Stepwise redesign of an antibody Fv against a clostridial gamma-glutamylcyclotransferase

The target is gamma-glutamylcyclotransferase from Clostridiaceae; enzymes of this family release 5-oxoproline from gamma-glutamyl compounds. The binder is an antibody Fv, and its heavy and light variable domains are called VH and VL. Residues are numbered sequentially along each chain shown. Both the structures and the binding outcomes described here are computed from modelled interfaces, not measured.

Target sequence: MTQKIFVYGSLMKGFFNYNNYLKDKIKSRKLAKVKGELYHLDNKGYPALLEGDDDVFGELIEIEDFDKNLVSLDTLEGYIEKNSELNEYNRVIKDIKLLDNEKILKAYVYSFNLKNIQNRNAKKTYIPSGSWREYMKVKSKRVI

Starting binder: VH: DVQLQESGPGLVKPSQSLSLTCTVTGYSTDSDYDVNWIRQFPGNKLEWMGYISVYLQFYYNPSLKSRISITRDTSKNQFFLQLNSVTTEDTATYYCAIDDIDSDYWGQGTLVTVSA VL: DIVLTQSPTIMSVSPGEKVTLTCSASSSVDSYGLYWYQQKPGSSPKVWIYSGSNLASGVPARFSGSGSGTSYSLTISSMEAEDAASYFCLQLTVGGGTFGGGTKLELK

Predicted complex (target, then binder):
């Protein structure tokens, strides 16, 4: 089955969860995209992926010790169990397209859970570019 | 130690296309970076021309949008600028640059003269 | 379109004097997207101050940046010979940027 994870937020290389959760555990890392709609959670400082038709850009990773490290990632993402309304993010399988060769692979993705009441009320900003990396460059370098 | 080097013809005739290559070395092969093209005119005025993101998204200065193309060869860490239909007003030193959080890396620049 | 105006075009300053370089925007600019670059003759520009007031790596503490809205400044508390250079402000945007015209700072 897939042992690949698509990350699009704070777990990407150069962002604040990478060092604690992924550094020194990466077997491979490739630039990729997934279909969806990307938002920034204004009061939380990290992104949310919802269903949609936009290209959302990120990284396809393979990690060492997959089952063990998946538990750590589930904890970070607030994934408790399948279909729980208490999940902050749901871990789902999606088609991921690699940018270098356009190959399509299946991977786990943490999608924002709108069944969670706290999430439904969260203030969020739509990211039309589909890139949280670029949004964070611009958020730290605001446009007028 | 990150290094950028611009290369290409130093002389281009009016109405032709200007084509430049930026080669990046010393950056980690798994690093994600965006490459900007900037030019500096005689008299020192700087103009941002455009950039290509690591995701192949393109952003161009509106004043150049009809004439400019920026592309990337990911296999060679090379980035390309094409500026079509040049005039003598396109004579400038052309730079490629990578921005980082608190620092930039710029090439040395290459002078391109547009002259009949 | 935002226009960044830097005046004067050339400024001559004696060693030890305080220097203030200005950057005026045609409309309000978020200070977070306001950058300063230093360029010495024969060299490419280098980021000097980022996000309005933060010193880039290796920039001496005598430099500071300030401002908001349409008016921004780079200040050198005491001019040194190595500070003679051209200084450009830059406003960064999503997918873009605009440079000011620059001020050439000379040692008197």
């Amino acid at each position: 089955m897939t042992q690949k994870i698509f990350v699009y937020g704070s777990l990407m290389k150069g962002f604040f969860n990478y060092n604690n959760y992924l550094k020194d555990k990466i077997k491979s890392r490739k630039l990729a995209k997934v279909k969806g709609e990307l938002y920034h959670l204004d009061n939380k400082g990290y992104p949310a992926l919802l269903e949609g038709d936009d290209d959302v850009f990120g990284e396809l990773i393979e990690i060492e010790d997959f089952d063990k490290n998946l538990v750590s990632l589930d904890t970070l993402e607030g994934y408790i169990e399948k279909n729980s309304e208490l999940n902050e993010y749901n871990r789902v399988i999606k088609d991921i397209k690699l940018l270098d060769n356009e190959k399509i692979l299946k991977a786990y993705v943490y999608s924002f859970n709108l069944k969670n009441i706290q999430n439904r009320n969260a203030k969020k900003t739509y990211i039309p570019s589909g890139s949280w990396r670029e949004y964070m460059k611009v958020k730290s370098k605001r446009v007028i | 130690d990150v290094q950028l080097q611009e290369s290409g013809p130093g002389l281009v005739k009016p109405s032709q296309s200007l084509s430049l290559t930026c080669t990046v070395t010393g950056y980690s092969t798994d690093s994600d970076y965006d490459v900007n093209w900037i030019r500096q005119f005689p008299g020192n005025k700087l103009e941002w021309m455009g950039y290509i993101s690591v995701y192949l998204q393109f952003y161009y200065n509106p004043s150049l949008k009809s004439r400019i193309s920026i592309t990337r060869d990911t296999s060679k860490n090379q980035f390309f600028l094409q500026l079509n239909s040049v005039t003598t007003e396109d004579t400038a030193t052309y730079y490629c640059a990578i921005d980082d959080i608190d620092s930039d890396y710029w090439g040395q620049g290459t002078l391109v003269t547009v002259s009949a | 379109d935002i226009v960044l105006t830097q005046s004067p075009t050339i400024m001559s300053v004696s060693p030890g004097e305080k220097v203030t370089l200005t950057c005026s925007a045609s409309s309000s600019v978020d200070s977070y997207g306001l950058y300063w670059y230093q360029q010495k003759p024969g060299s490419s520009p280098k980021v000097w101050i980022y996000s309005g007031s933060n010193l880039a790596s290796g920039v001496p503490a005598r430099f500071s940046g300030s401002g908001s809205g349409t008016s921004y400044s780079l200040t050198i508390s005491s001019m040194e010979a190595e500070d003679a250079a051209s200084y450009f402000c830059l406003q960064l945007t999503v997918g873009g940027g605009t440079f000011g015209g620059g001020t050439k700072l000379e040692l008197k």

The modelled site combines strand residues (R29, L31, F57, G58, E59), a helix (R133 to K139, including E134) and nearby loops (among them K13, F15, L99, S129 and K141). It is rich in lysine and arginine, with a hydrophobic patch around L31, F57 and L99 and an acidic point at E134. In the starting model, VH D30, D32, D34 and D99 form salt bridges with K13, R29, K137 and K137 respectively. VH Y55 packs on F57, L99, S131 and R133, VH Q57 hydrogen-bonds to the backbone of S129, and VH Y59 hydrogen-bonds to E134. VL Y32 packs on K139, S140 and K141. This design is the first baseline.

1. This step presents the binder carrying VH D102E, which is predicted to outperform the baseline in binding the target. The edit lengthens an acidic side chain in CDR-H3, but neither D102 nor E102 makes a steady target contact, and VH Y59 loses its contacts with E134. The contacts therefore do not explain the gain. E102 is carried forward.

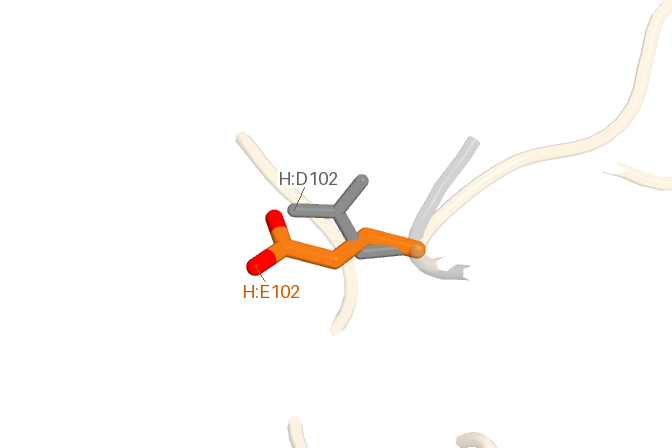
Close-up of VH D102E, with the old side chain in gray and the new one in orange; target residues would be blue, but none is close enough to be drawn. These views use one predicted model apiece and draw its polar contacts as dashes; some don't hold up in repeat predictions, and the text doesn't count them.

2. With VH S103Y in place, binding to the target is predicted to be weaker than for the baseline. The edit puts a large aromatic residue beside E102 in CDR-H3. S103 has no steady target contact and Y103 finds none, so the added ring brings no visible benefit, and the contacts do not account for the loss. S103 is kept.

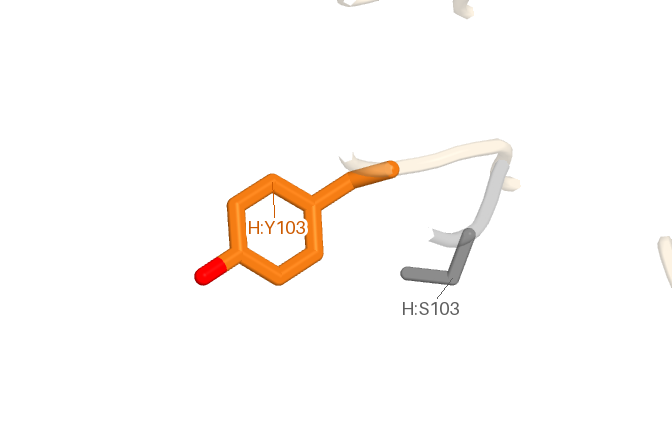
Close-up of VH S103Y, with the old binder laid onto the new pose and no target residue close enough to be drawn.

3. If VH D104E, VL L92V and VL G95Y are made together, the binder is predicted to bind the target far better than the baseline. In CDR-H3, D104 has no steady contact, whereas E104 forms a salt bridge with K141. In CDR-L3, V92 touches V138 more lightly than L92 did, and Y95 gains slight contact with P128 and S129. VH Y51 loses its contacts with E134, and VL G33 loses a backbone hydrogen bond with V138. The new acid-lysine pairing may help, but the edits are not separated, so none can take the credit. All three are carried forward.

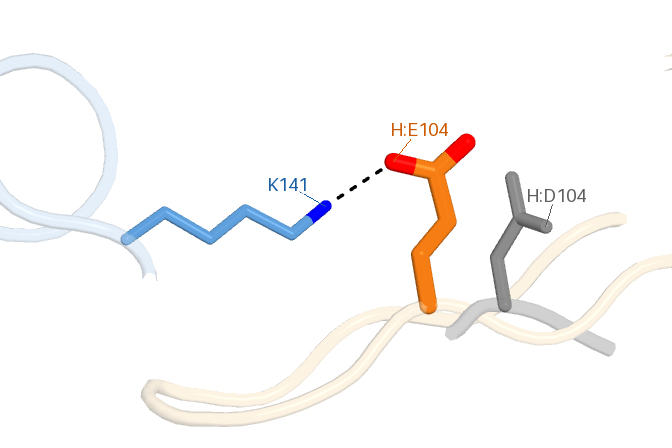
Close-up of VH D104E with target residue K141.

4. With VH Y33H and VL A56S, the binder may well bind the target less avidly than the baseline, the model predicts. In CDR-H1, Y33 only grazes R133, and H33 does the same. In CDR-L2, residue 56 has no steady contact as either alanine or serine. Elsewhere, VL Y35 loses a hydrogen bond to the backbone of K137. These small changes do not clearly explain the result. Neither edit is kept.

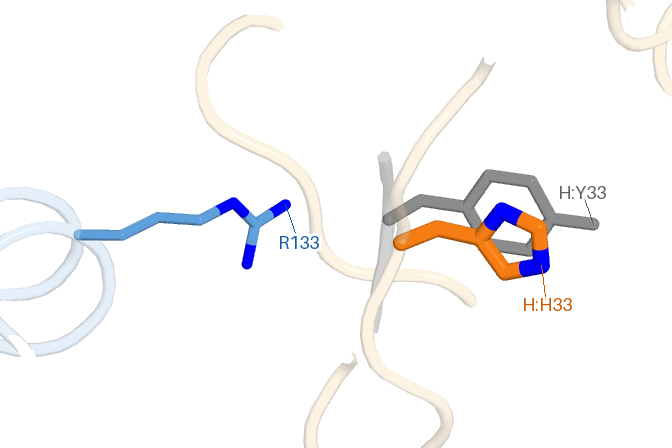
Close-up of VH Y33H with target residue R133.

5. This step presents the binder carrying VH Y55I, VH E102R and VL Y35S, which is predicted to underperform the baseline by a wide margin. In the baseline, Y55 packs on L31, F57, L99, S131 and R133, E102 packs on I144, and Y35 hydrogen-bonds to the backbone of K137 and packs on K141. The edited binder has no reliably modelled pose, so its new contacts cannot be read. Losing two aromatic rings and placing an arginine near a basic surface may both hurt, though their shares are unknown. The baseline stands.

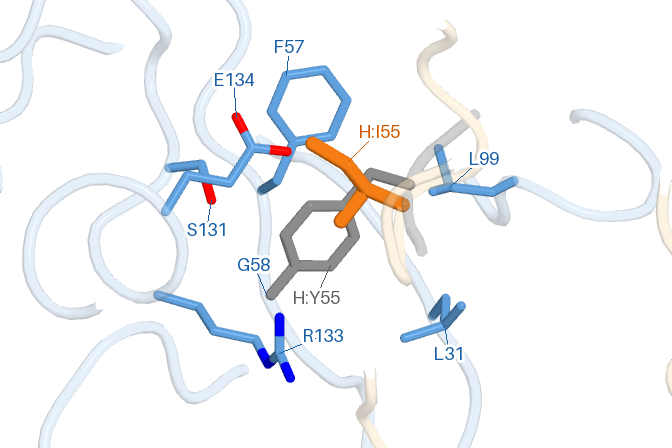
Close-up of VH Y55I with target residues including L31, F57, L99 and R133.

6. With VH Y55F and VH E104L in place, binding to the target is predicted to be about the same as for the baseline. F55 still packs on L31, F57, L99 and R133, exchanging S131 for G58. L104 loses the salt bridge that E104 makes with K141, and VH D99 loses its own salt bridge with K141. Meanwhile, VH Y51 regains its contacts with E134, and VH S53 begins to pack there. The retained aromatic ring may preserve much of residue 55's role, but the paired edits could also offset each other. Neither is carried forward.

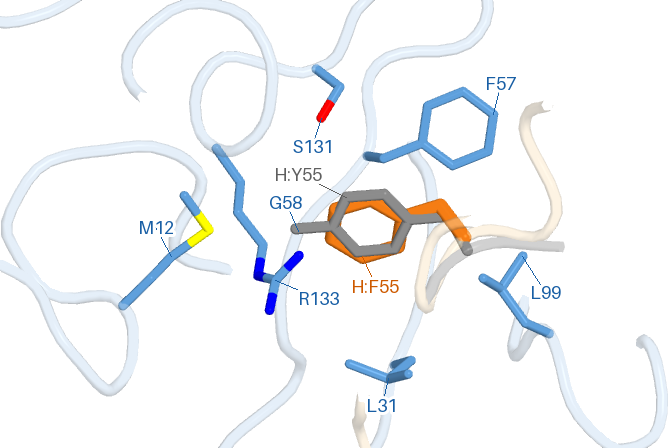
Close-up of VH Y55F with target residues including L31, F57, L99 and R133.

7. If VH D99T, VL A56G and VL V94M are made, the binder is predicted to bind the target far worse than the baseline. D99, in CDR-H3, packs on K137 and forms salt bridges with K137 and K141; T99 only grazes K137 and R142. G56 has no steady contact, like A56, while M94 keeps the packing on E134 and adds Y135. Losing a negative charge between lysines is a plausible cause, although the three edits are not tested apart. All are dropped.

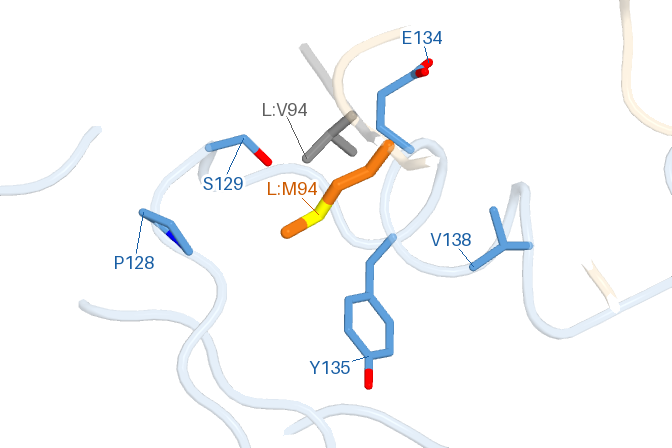
Close-up of VL V94M with target residues including E134, Y135 and V138.

8. With VH Y55D, VH Y59R and VL S51F, the binder may well bind the target much less avidly than the baseline, by prediction. Y55 again starts from broad packing on L31, F57, L99, S131 and R133, while Y59 lightly touches S129, and S51 grazes V138, K139 and S140. No dependable pose is modelled after the edits, so the new contacts are unknown. A charged aspartate is poorly suited to replace an aromatic ring over L31, F57 and L99, which may contribute. The baseline is unchanged.

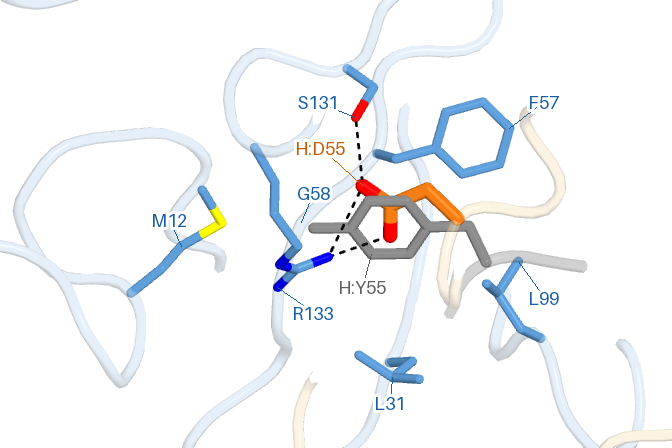
Close-up of VH Y55D with target residues including L31, F57, L99 and R133.

9. This step presents the binder carrying VH T29P and VH I101L, which is predicted to outperform the baseline in binding the target. Residue 29, in CDR-H1, has no steady contact before or after. In CDR-H3, I101 packs on F15 alone, whereas L101 packs on G14, F15, R133 and K137. This wider hydrophobic contact may outweigh the loss of the D99 salt bridge with K141 and the VL Y35 hydrogen bond to K137, but a contribution from P29 cannot be excluded. Both edits are carried forward.

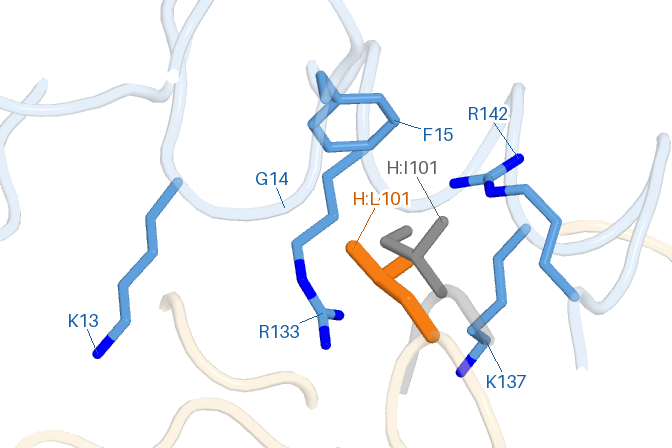
Close-up of VH I101L with target residues including G14, F15, R133 and K137.

10. With VL V92S in place, binding to the target is predicted to be far weaker than for the baseline. V92, in CDR-L3, lightly touches V138, and so does S92. Serine is more polar and a poorer partner for a valine, which may contribute. Packing also disappears between VH Y55 and G58, VH L101 and G14, and VL Y50 and K141. Even so, the contacts do not fully explain so large a drop. V92 is retained.

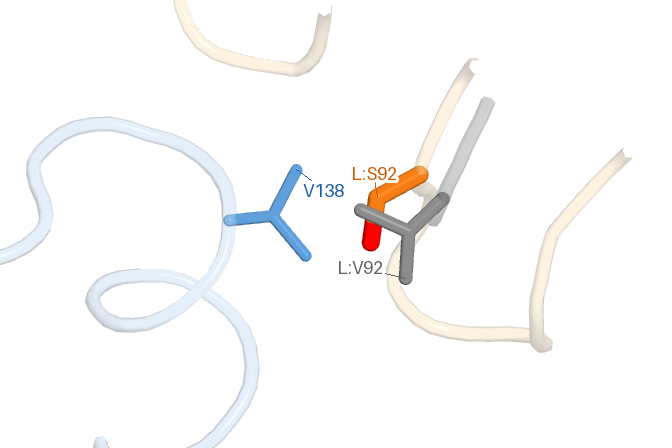
Close-up of VL V92S with target residue V138.

11. If VL S51D is made, the binder is predicted to bind the target worse than the baseline. S51, in CDR-L2, grazes V138, K139 and K141; D51 touches only V138. An acid might seem suited to this lysine-rich edge, yet no new salt bridge forms, and the one between VH E104 and K141 is lost. The weaker charge pairing may explain the result. S51 is kept.

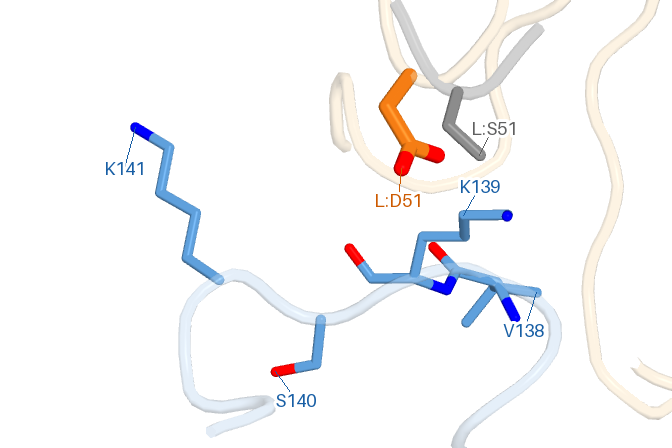
Close-up of VL S51D with target residues V138, K139, S140 and K141.

12. With VL G33K, the binder may well bind the target much less avidly than the baseline, the prediction suggests. G33, in CDR-L1, lightly touches V138, and K33 does no more. Hydrogen bonds appear from VH Y51 to E134 and from VL Y35 to the backbone of K141, but VL V94 loses its packing on E134 and VH L101 loses G14. Adding a positive charge near a lysine-rich surface is probably unfavorable. G33 is retained.

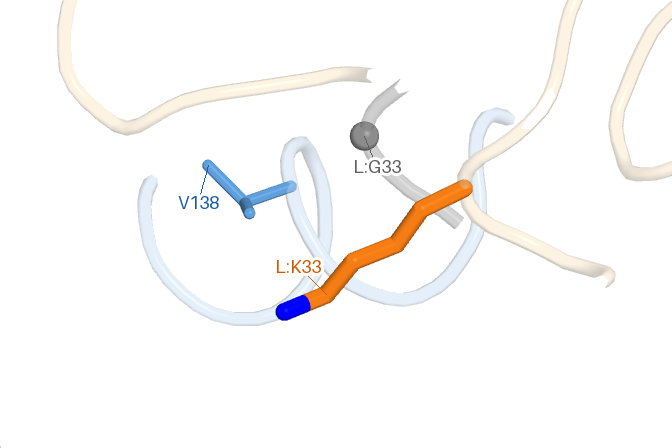
Close-up of VL G33K with target residue V138.

13. This step presents the binder carrying VH S53T, which is predicted to outperform the baseline in binding the target. S53, in CDR-H2, only brushes E134, whereas T53 packs on it. Threonine's extra methyl group probably supplies that added contact while keeping the hydroxyl. VL Y50 also gains packing on V143. T53 is carried forward.

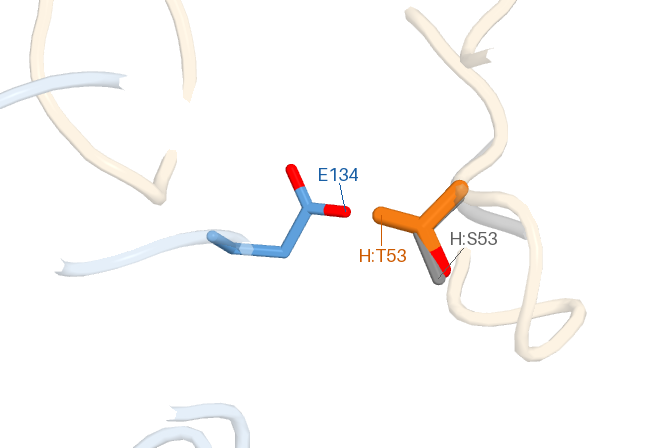
Close-up of VH S53T with target residue E134.

14. With VH Q57L in place, binding to the target is predicted to be weaker than for the baseline. Q57, in CDR-H2, packs on F57 and hydrogen-bonds to the backbone of S129. L57 keeps the packing but cannot make that side-chain hydrogen bond, which likely costs binding. The backbone hydrogen bond from VH D30 to K13 also disappears. Q57 is kept.

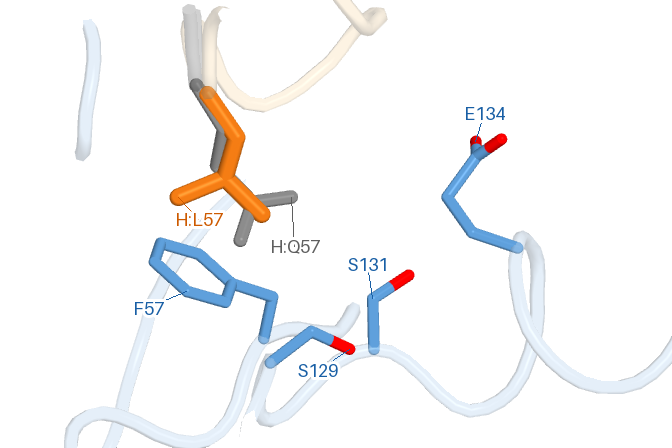
Close-up of VH Q57L with target residues F57, S129, S131 and E134.

15. If VH V35G, VL V29I and VL G97K are made, the binder is predicted to bind the target about as well as the baseline. None of the three positions has a steady target contact before or after. Elsewhere, VL Y95 gains packing on S129 and a hydrogen bond to its backbone, while VH D99 loses packing on K137. These opposing changes may balance, but the combination cannot show whether each edit is neutral. None is carried forward.

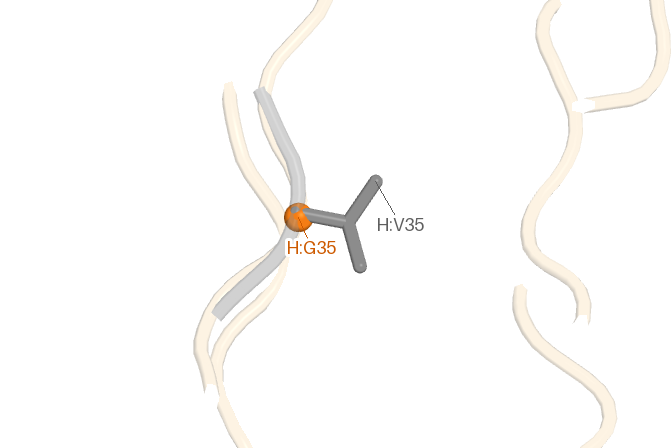
Close-up of VH V35G, with no target residue close enough to be drawn.

16. With VH L101N and VL N54D, the binder may well bind the target less avidly than the baseline, according to the model. L101 packs on G14, F15, R133 and K137, but N101 keeps only K137. In CDR-L2, N54 has no steady contact, while D54 gains a salt bridge with K141. VH D34 loses its salt bridge with R133, and VL Y50 loses packing on K141 and V143. The polar asparagine's loss of hydrophobic contact may outweigh the new charge pair, though the edits are not separated. Both are dropped.

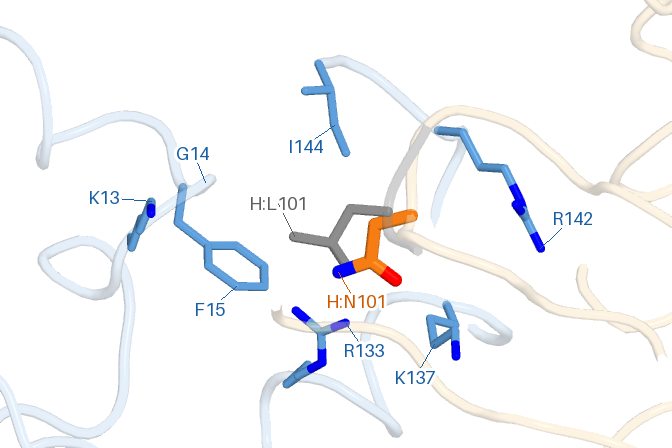
Close-up of VH L101N with target residues including G14, F15, R133 and K137.

The overall best design is therefore the baseline from step 13, which carries VH T29P, S53T, I101L, D102E and D104E with VL L92V and G95Y. It is predicted to bind far better than the starting design.

Final binder: VH: DVQLQESGPGLVKPSQSLSLTCTVTGYSPDSDYDVNWIRQFPGNKLEWMGYITVYLQFYYNPSLKSRISITRDTSKNQFFLQLNSVTTEDTATYYCAIDDLESEYWGQGTLVTVSA VL: DIVLTQSPTIMSVSPGEKVTLTCSASSSVDSYGLYWYQQKPGSSPKVWIYSGSNLASGVPARFSGSGSGTSYSLTISSMEAEDAASYFCLQVTVYGGTFGGGTKLELK

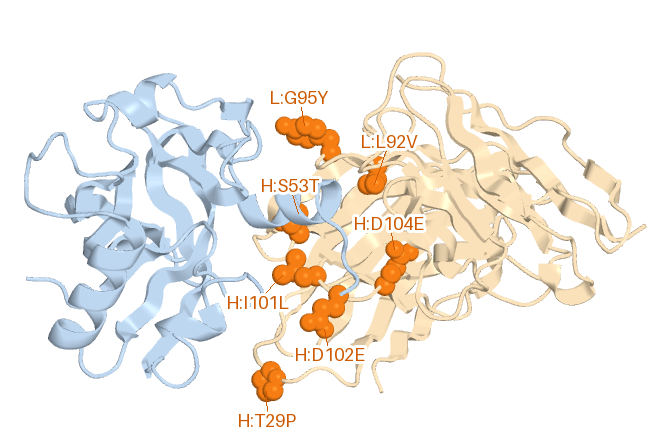
The whole final complex, with the target in pale blue, the binder in pale orange and the side chains that differ from the start as orange spheres.

For this target, the predictions favor a binder whose VH supplies acids to the basic surface and an aromatic ring to the hydrophobic patch. D30, D32, D34 and D99 pair with K13, R29, R133 and K137; replacing D99 with threonine accompanies a large loss, though in a combined edit. At VH 55, a tyrosine over L31, F57, L99 and R133 is the safest choice. Phenylalanine appears tolerated, while isoleucine and aspartate occur only in combinations that fare far worse.

VH 57 needs a side chain that can both pack on F57 and hydrogen-bond to the S129 backbone, as glutamine does. VH 53 favors threonine against E134. VH 101 appears to favor leucine, which reaches F15 and its neighbors, over asparagine, but both were tested alongside other edits. Glutamate is favored over aspartate at VH 102 without a contact to explain why, and tyrosine at VH 103 is best avoided. The value of glutamate at VH 104 remains uncertain, since leucine there, paired with Y55F, costs nothing overall.

On VL, the predictions favor valine over serine at 92, beside V138, and advise against lysine at 33. An added acid is not automatically useful either: aspartate at VL 51 fails to pair with the nearby lysines and is predicted to weaken binding.